# A helical minibinder against dodecin

The binder covers a patch of dodecin, from Pseudomonadota, where a helix lies beside several β-strands and their connecting loops. This surface offers valines, an isoleucine and a tryptophan, interspersed with polar side chains and exposed backbone.

Target sequence: MHGPTVGKGKAAQFALPTHQEIAHMSVAKVTEIISSSPKSVEDAVREGVARASKTINGITGVWVKDTKATVDNGNITEWRCTLKITFVLND

Starting binder sequence: SSVKEILLAILFFMKLQKHQQAMLEKLLNSGKLSKENFEKQQKNMEKEKEEFMKEKEEELKKAAQ

Here is the predicted structure of the unmutated complex.
């Protein structure tokens, strides 16, 4: 049960589904990124995690710290999310 | 993926939808978002939810086989 990220509070810290083999002790690190999408909050999160996965191995969870929108002429132009990415350090 | 992983993904998605809805309401109430564009965003959110849930229903069917 320690492999998946388990947040404080049931609603705020669900991890995206990942497959993870367990059987060893590990250390985890958290990094903060900002991602955006003109489509939706979900798309911003999905794209942010996908991009992070290209340079970070062992991502076990994501937490949306903050959600903002930019507006122009009464219309939303961009959804911006501040994400905390949890990943394991193996070695 | 397992049924548990699929259900967790659904819960996470629904939470993101709730956050987006709350922001839309805030922008509408503050006057920054027009009523017309608020309703457009609501329709986009519903379409996104329908597409997501259809995908997850297919995944659940496969997991049950």
């Amino acid at each position: 049960m320690h492999g998946p990220t388990v947040g404080k509070g049931k609603a705020a810290q669900f991890a995206l589904p990942t497959h993870q083999e367990i059987a060893h002790m590990s250390v985890a690190k958290v990094t903060e990124i900002i991602s955006s999408s003109p489509k939706s909050v979900e798309d911003a999160v999905r794209e942010g995690v996908a991009r992070a996965s290209k340079t970070i191995n062992g991502i076990t969870g994501v937490w949306v710290k903050d959600t903002k929108a930019t507006v122009d002429n009464g219309n939303i132009t961009e959804w911006r999310c501040t994400l905390k990415i949890t990943f394991v350090l193996n070695d | 993926s397992s049924v548990k992983e699929i259900l967790l993904a659904i819960l996470f998605f629904m939470k993101l939808q709730k956050h987006q809805q709350a922001m839309l309401e805030k922008l509408l109430n503050s006057g920054k978002l027009s009523k017309e564009n608020f309703e457009k965003q609501q329709k986009n959110m519903e379409k996104e939810k329908e597409e997501f849930m259809k995908e997850k229903e297919e995944e659940l069917k496969k997991a049950a086989q």

The binder has 65 residues, arranged as two helices joined by a loop. All structures and binding effects described here are computed, with none measured by experiment. Each trial mutates the reference, meaning the best design so far, and is compared with it.

## Helix 1 and the target's strands

Trial 1 makes His19Arg in binder helix 1, where the histidine only grazes target Thr67. Predicted binding is much weaker. The variant cannot be placed reliably on the target, so there are no contacts to explain the loss.

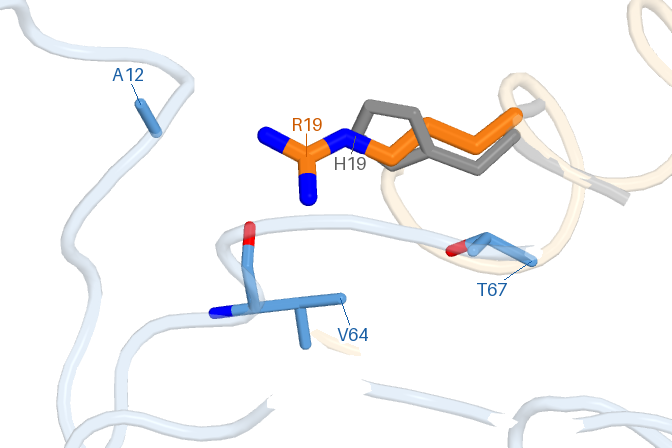
His19Arg laid onto the reference pose near target Ala12, Val64 and Thr67, with the old side chain gray, the new one orange and target residues blue. Only one of the repeated predictions is pictured each time, with dashes for its possible hydrogen bonds; the text counts only contacts that most of the models share.

Trial 2 combines Glu5Gln, Phe12Leu and Glu48Gln. In helix 1, Glu5 has no lasting target contact and Phe12 rests on target Val45 and Val62. In helix 2, Glu48 hydrogen-bonds to target Ser40, close to the like charge of target Glu42. The variant is inferior by the score. Gln48 bonds to the backbone of target Lys39 and binder His19 settles against Thr67, but Leu12 loses hold of the valines. Leucine may be too short for that patch, though its effect is not isolated.

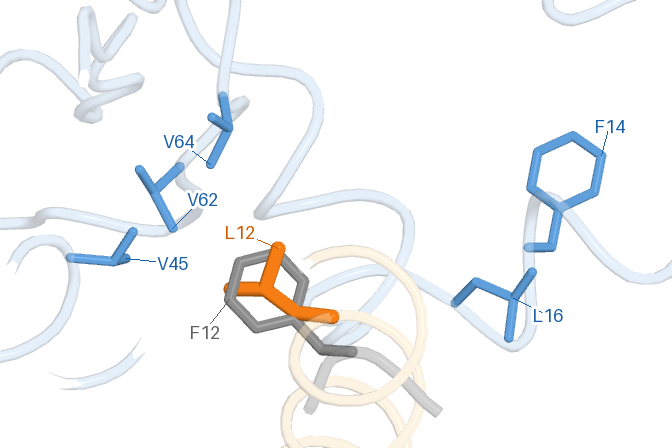
Phe12Leu with target Phe14, Leu16, Val45, Val62 and Val64.

Trial 3, Met23Val, changes a helix 1 residue that lies against target Trp79. The mutation is predicted to boost binding and enters the reference. Val23 keeps the tryptophan contact and adds target Thr67, suggesting that a compact, branched side chain fits between them better than flexible methionine.

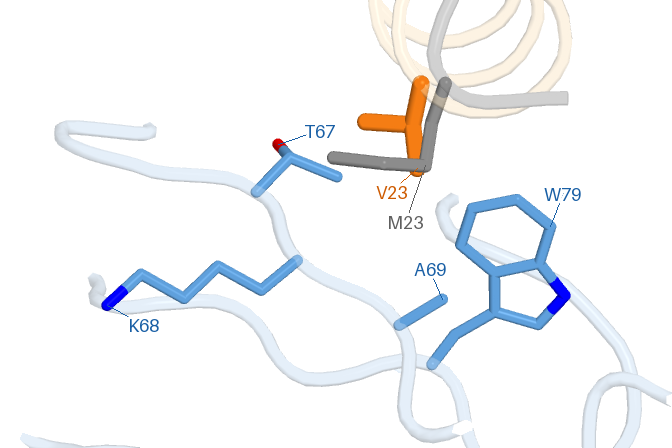
Met23Val with target Thr67, Lys68, Ala69 and Trp79.

Trial 4 brings together Val23Met, Lys32Val and Gln41Leu. Val23 sits on target Thr67 and Trp79, Lys32 in the loop brushes target Val71 and Gly74, and Gln41 in helix 2 leans on target Ile76. The set is expected to reduce affinity greatly, and no dependable binding mode emerges. Restoring methionine probably costs something, but the starting design docks with it, so the other mutations likely contribute.

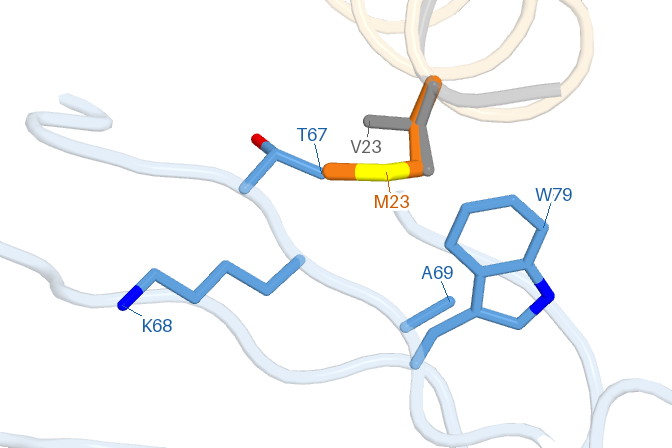
Val23Met laid onto the reference pose, with target Thr67, Lys68, Ala69 and Trp79.

Trial 5 tests His19Arg with Val23 in place, the histidine still making only glancing contact with target Thr67. It is predicted to destabilize the complex severely. The binder's placement is again uncertain, leaving the cause unexplained.

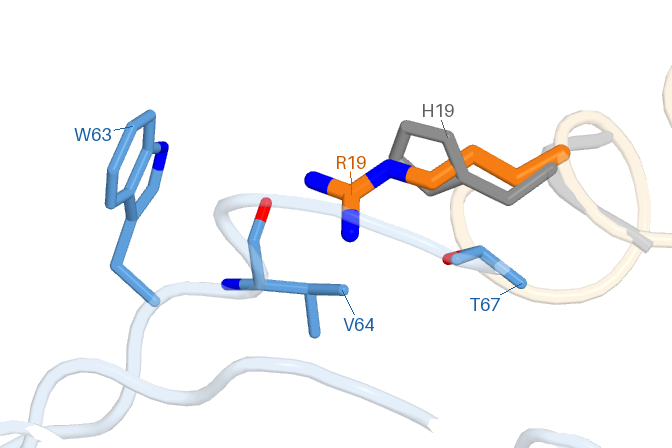
His19Arg laid onto the reference pose, with target Trp63, Val64 and Thr67.

## The binder's loop and its flanks

Trial 6 introduces Lys32His in the loop, where lysine skims target Val71 and Gly74. Predicted binding is essentially unchanged, and the reference keeps lysine. Histidine makes the same faint contacts, so neither side chain seems to contribute much.

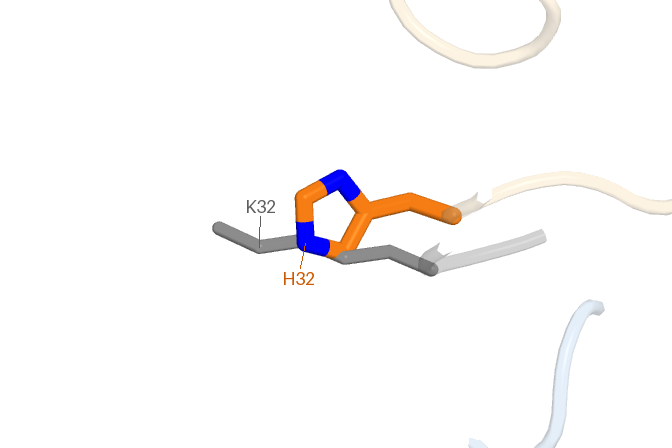
Lys32His, with no target residue near enough to draw.

In trial 7, Leu28Tyr replaces a residue late in helix 1 that has no persistent contact with the target. The variant is superior by the score and becomes the reference. Tyr28 also stays off the target, but binder Ser34 gains a hydrogen bond to the backbone of target Gly74, and binder Asn37 moves its bond from that backbone to the backbone of Ile76. The benefit may therefore be indirect, through the seating of the loop.

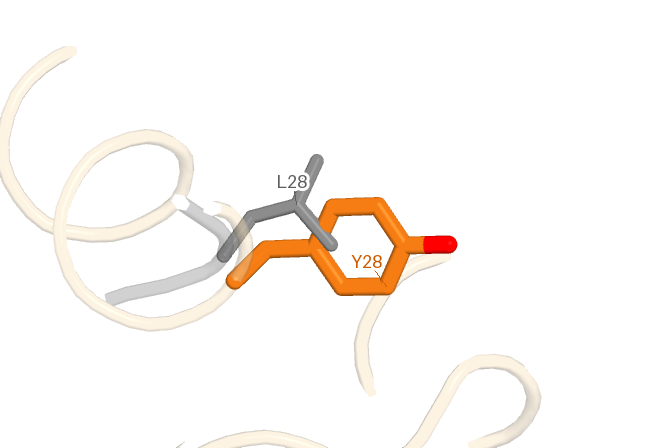
Leu28Tyr, with no target residue within drawing distance.

Trial 8 makes Leu24Thr in helix 1, where leucine lightly touches target Ile76 and Trp79. This is predicted to diminish binding sharply. Threonine touches the same residues lightly, but the binder shifts. The bonds gained in trial 7 disappear, while Asn37 returns to target Gly74 and Phe12 meets target Val62. Threonine is more polar and less suited to a helix, so it may unsettle the structure supporting the interface.

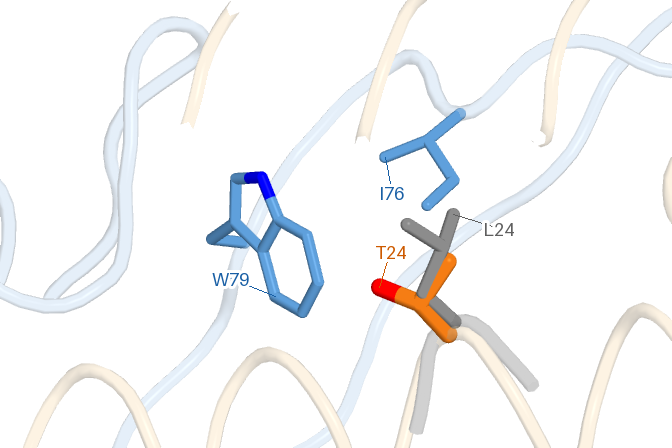
Leu24Thr with target Ile76 and Trp79.

Trial 9, Asn37Gly, removes a helix 2 side chain that lies against target Asn75 and hydrogen-bonds to it and to the Ile76 backbone. The designs are about level by the score, so Asn37 stays. Glycine scarcely reaches target Gly74 and Asn75. Elsewhere, binder Leu27 loses Ile76, while Phe12, Leu24 and Ser34 gain packing on target Val62, Ile76 and Gly74, respectively, which may offset the lost bonds.

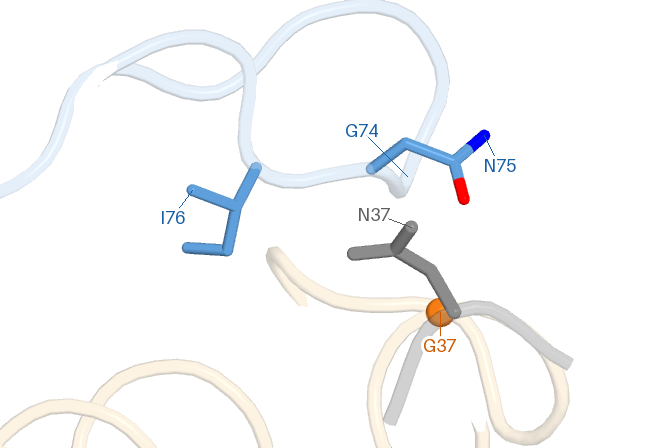
Asn37Gly with target Gly74, Asn75 and Ile76.

Trial 10 places Leu27Glu in helix 1, where leucine nestles against target Val71 and Ile76. Predicted binding is far weaker, and the variant has no trustworthy pose. A likely reason is the cost of burying a carboxylate against nonpolar side chains that cannot replace its surrounding water.

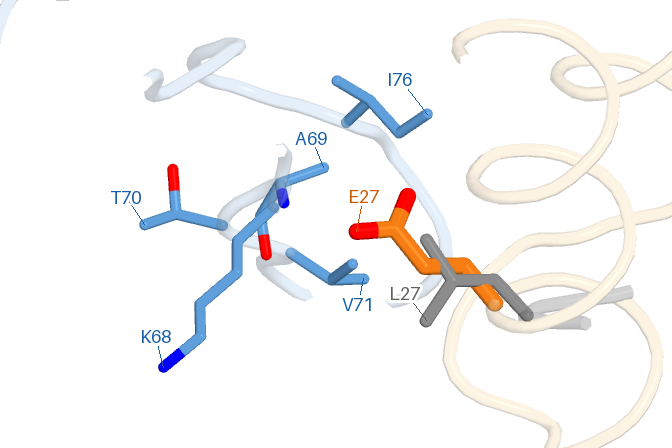
Leu27Glu laid onto the reference pose, with target Lys68, Ala69, Thr70, Val71 and Ile76.

## Around the target's helix and neighbouring strands

Trial 11 combines His19Arg, Ser34Thr and Phe52Tyr. His19 grazes target Thr67, Ser34 in the loop hydrogen-bonds to the backbone of target Gly74, and Phe52 in helix 2 makes no sustained target contact. Together they are expected to enhance affinity, and all three are carried forward. Arg19 lies along target Val64 and bonds to its backbone, as suits a long hydrogen-bond donor. Thr34 retains the backbone-to-backbone bond with Gly74 and adds packing there.

No single mutation can take the credit. Since His19Arg alone is strongly disfavored in trials 1 and 5, its fit here may depend on Thr34, Tyr52 or the previously acquired Tyr28.

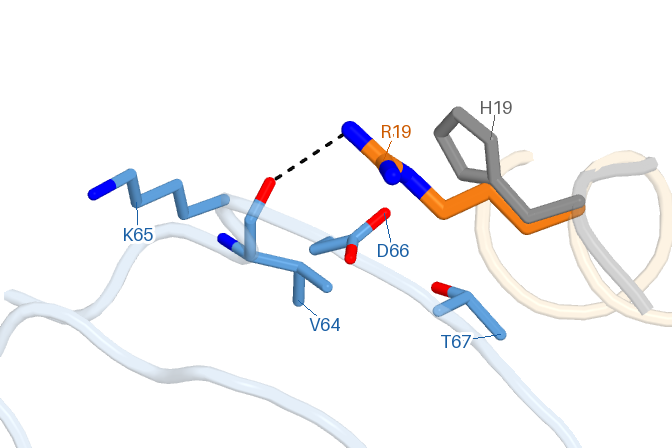
His19Arg with target Val64, Lys65, Asp66 and Thr67.

Trial 12 makes Gln20Ser in helix 1. The glutamine fits against target Ser40, Val41 and Trp79 and hydrogen-bonds to the Val41 backbone. The mutation is predicted to diminish binding. Serine keeps only Trp79, apparently lacking the reach for the backbone bond, and new contacts from binder Phe12 to target Val62 and Val64 do not make up the difference.

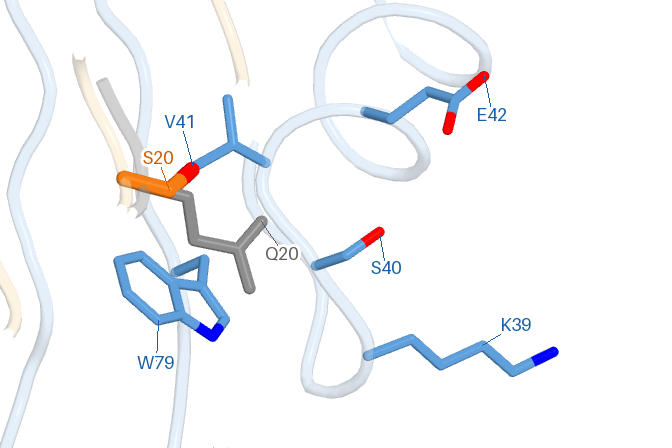
Gln20Ser with target Lys39, Ser40, Val41, Glu42 and Trp79.

Trial 13 applies Phe12Met, Phe13Gln and Gln41Tyr, at positions resting on target Val45, Glu42 and Ile76, respectively. The result is far inferior by the score. Met12 only brushes target Val45, Val62 and Val64, Gln13 stays on Glu42, and Tyr41 keeps Ile76 while adding a bond to its backbone. Binder Leu33 loses target Val71, and Thr34 loses Gly74, whose backbone bonds to binder Asn37 instead. Thinner packing at position 12 and a displaced loop could both be responsible.

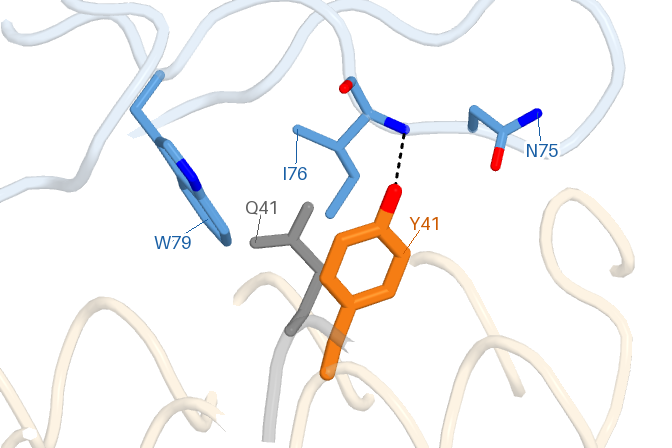
Gln41Tyr with target Asn75, Ile76 and Trp79.

Trial 14, Glu48Tyr, replaces the helix 2 glutamate that bonds to target Ser40 beside negatively charged Glu42. Expected affinity hardly moves, and the reference retains Glu48. Tyrosine packs against and hydrogen-bonds to both target residues, and binder Val23 gains target Lys68. These contacts and the removal of a like charge bring no evident benefit, for reasons the structure leaves unclear.

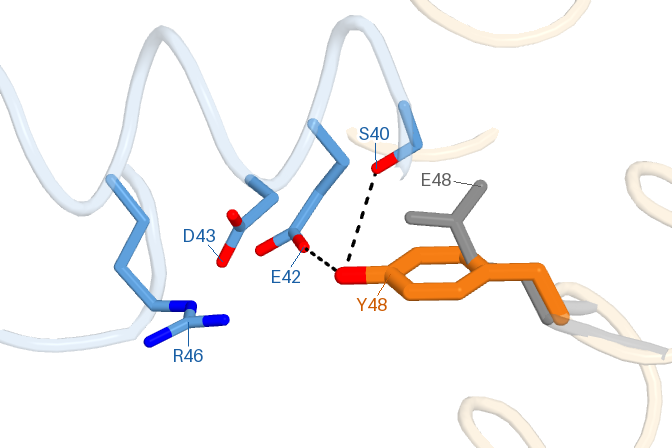
Glu48Tyr, with the old binder laid onto the new pose beside target Ser40, Glu42, Asp43 and Arg46.

In trial 15, Gln20Leu replaces the glutamine that contacts target Ser40, Val41 and Trp79 and bonds to the Val41 backbone. It is predicted to destabilize the complex greatly, with no reliable docking. Leucine's side chain cannot form hydrogen bonds, so it may cover a polar backbone group without satisfying it.

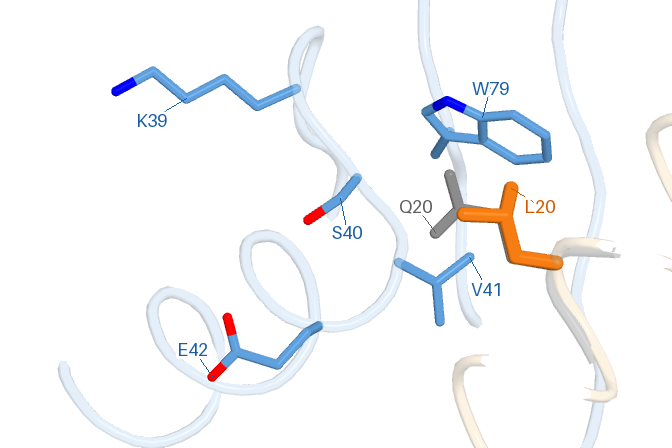
Gln20Leu laid onto the reference pose, with target Lys39, Ser40, Val41, Glu42 and Trp79.

Trial 16 makes Gln20Asn at the same site, exchanging the amide that bonds to target Val41 for one a methylene shorter. Predicted binding is much weaker. Asn20 still touches Val41 and Trp79 but bonds to target Glu42, as does binder Gln17. Binder Leu16 trades target Val45 for Val64, while Arg19 and Val23 lose their packing on target Val64 and Thr67. The shorter amide may draw helix 1 toward a different partner, which could explain why it costs more than serine.

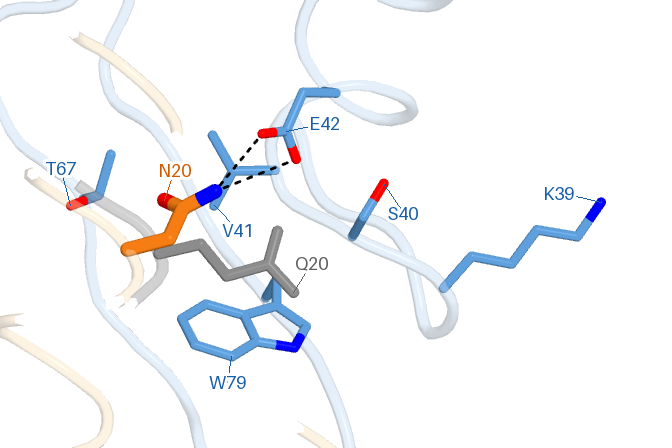
Gln20Asn with target Lys39, Ser40, Val41, Glu42, Thr67 and Trp79.

## The whole interface

The best design comes from trial 11 and carries His19Arg, Met23Val, Leu28Tyr, Ser34Thr and Phe52Tyr. Its predicted binding is far stronger than that of the starting design, and its interface is modelled with confidence.

Final binder sequence: SSVKEILLAILFFMKLQKRQQAVLEKLYNSGKLTKENFEKQQKNMEKEKEEYMKEKEEELKKAAQ

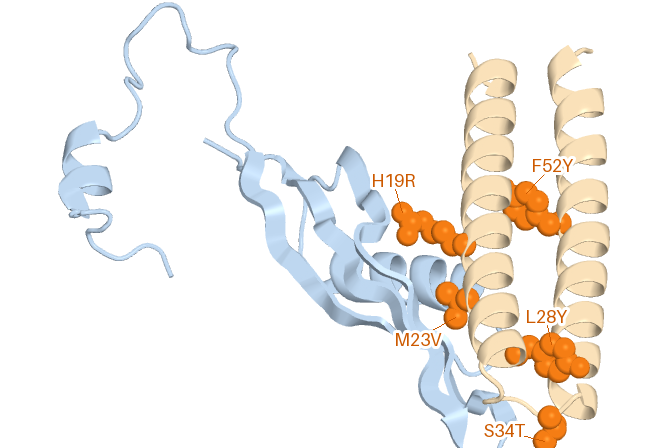
The final complex, with the target pale blue, the binder pale orange and side chains that differ from the start as orange spheres.

The predictions favor a nonpolar stripe along binder helix 1. Phe12 and Leu16 cover target Val45, with Phe13 alongside on Glu42. A compact Val23 sits on target Thr67 and Trp79, and Leu27 covers Val71 and Ile76. Within this stripe, position 20 prefers glutamine, apparently because it has both the length and the polarity to bond to the target's Val41 backbone. Arg19 reaches the Val64 backbone, but is favored only in combination with other mutations.

Around the loop, the favored designs keep binder Leu33 and Gln41 on target Ile76, and serine or threonine at position 34 paired with the Gly74 backbone. Leu24 and Tyr28 seem to support this arrangement despite little direct contact, whereas positions 32, 37 and 48 each tolerate a quite different side chain. The predictions argue against a negative charge at 27, threonine at 24, a shorter or nonpolar residue at 20, and combinations that loosen the packing at 12 or pull the loop off the target.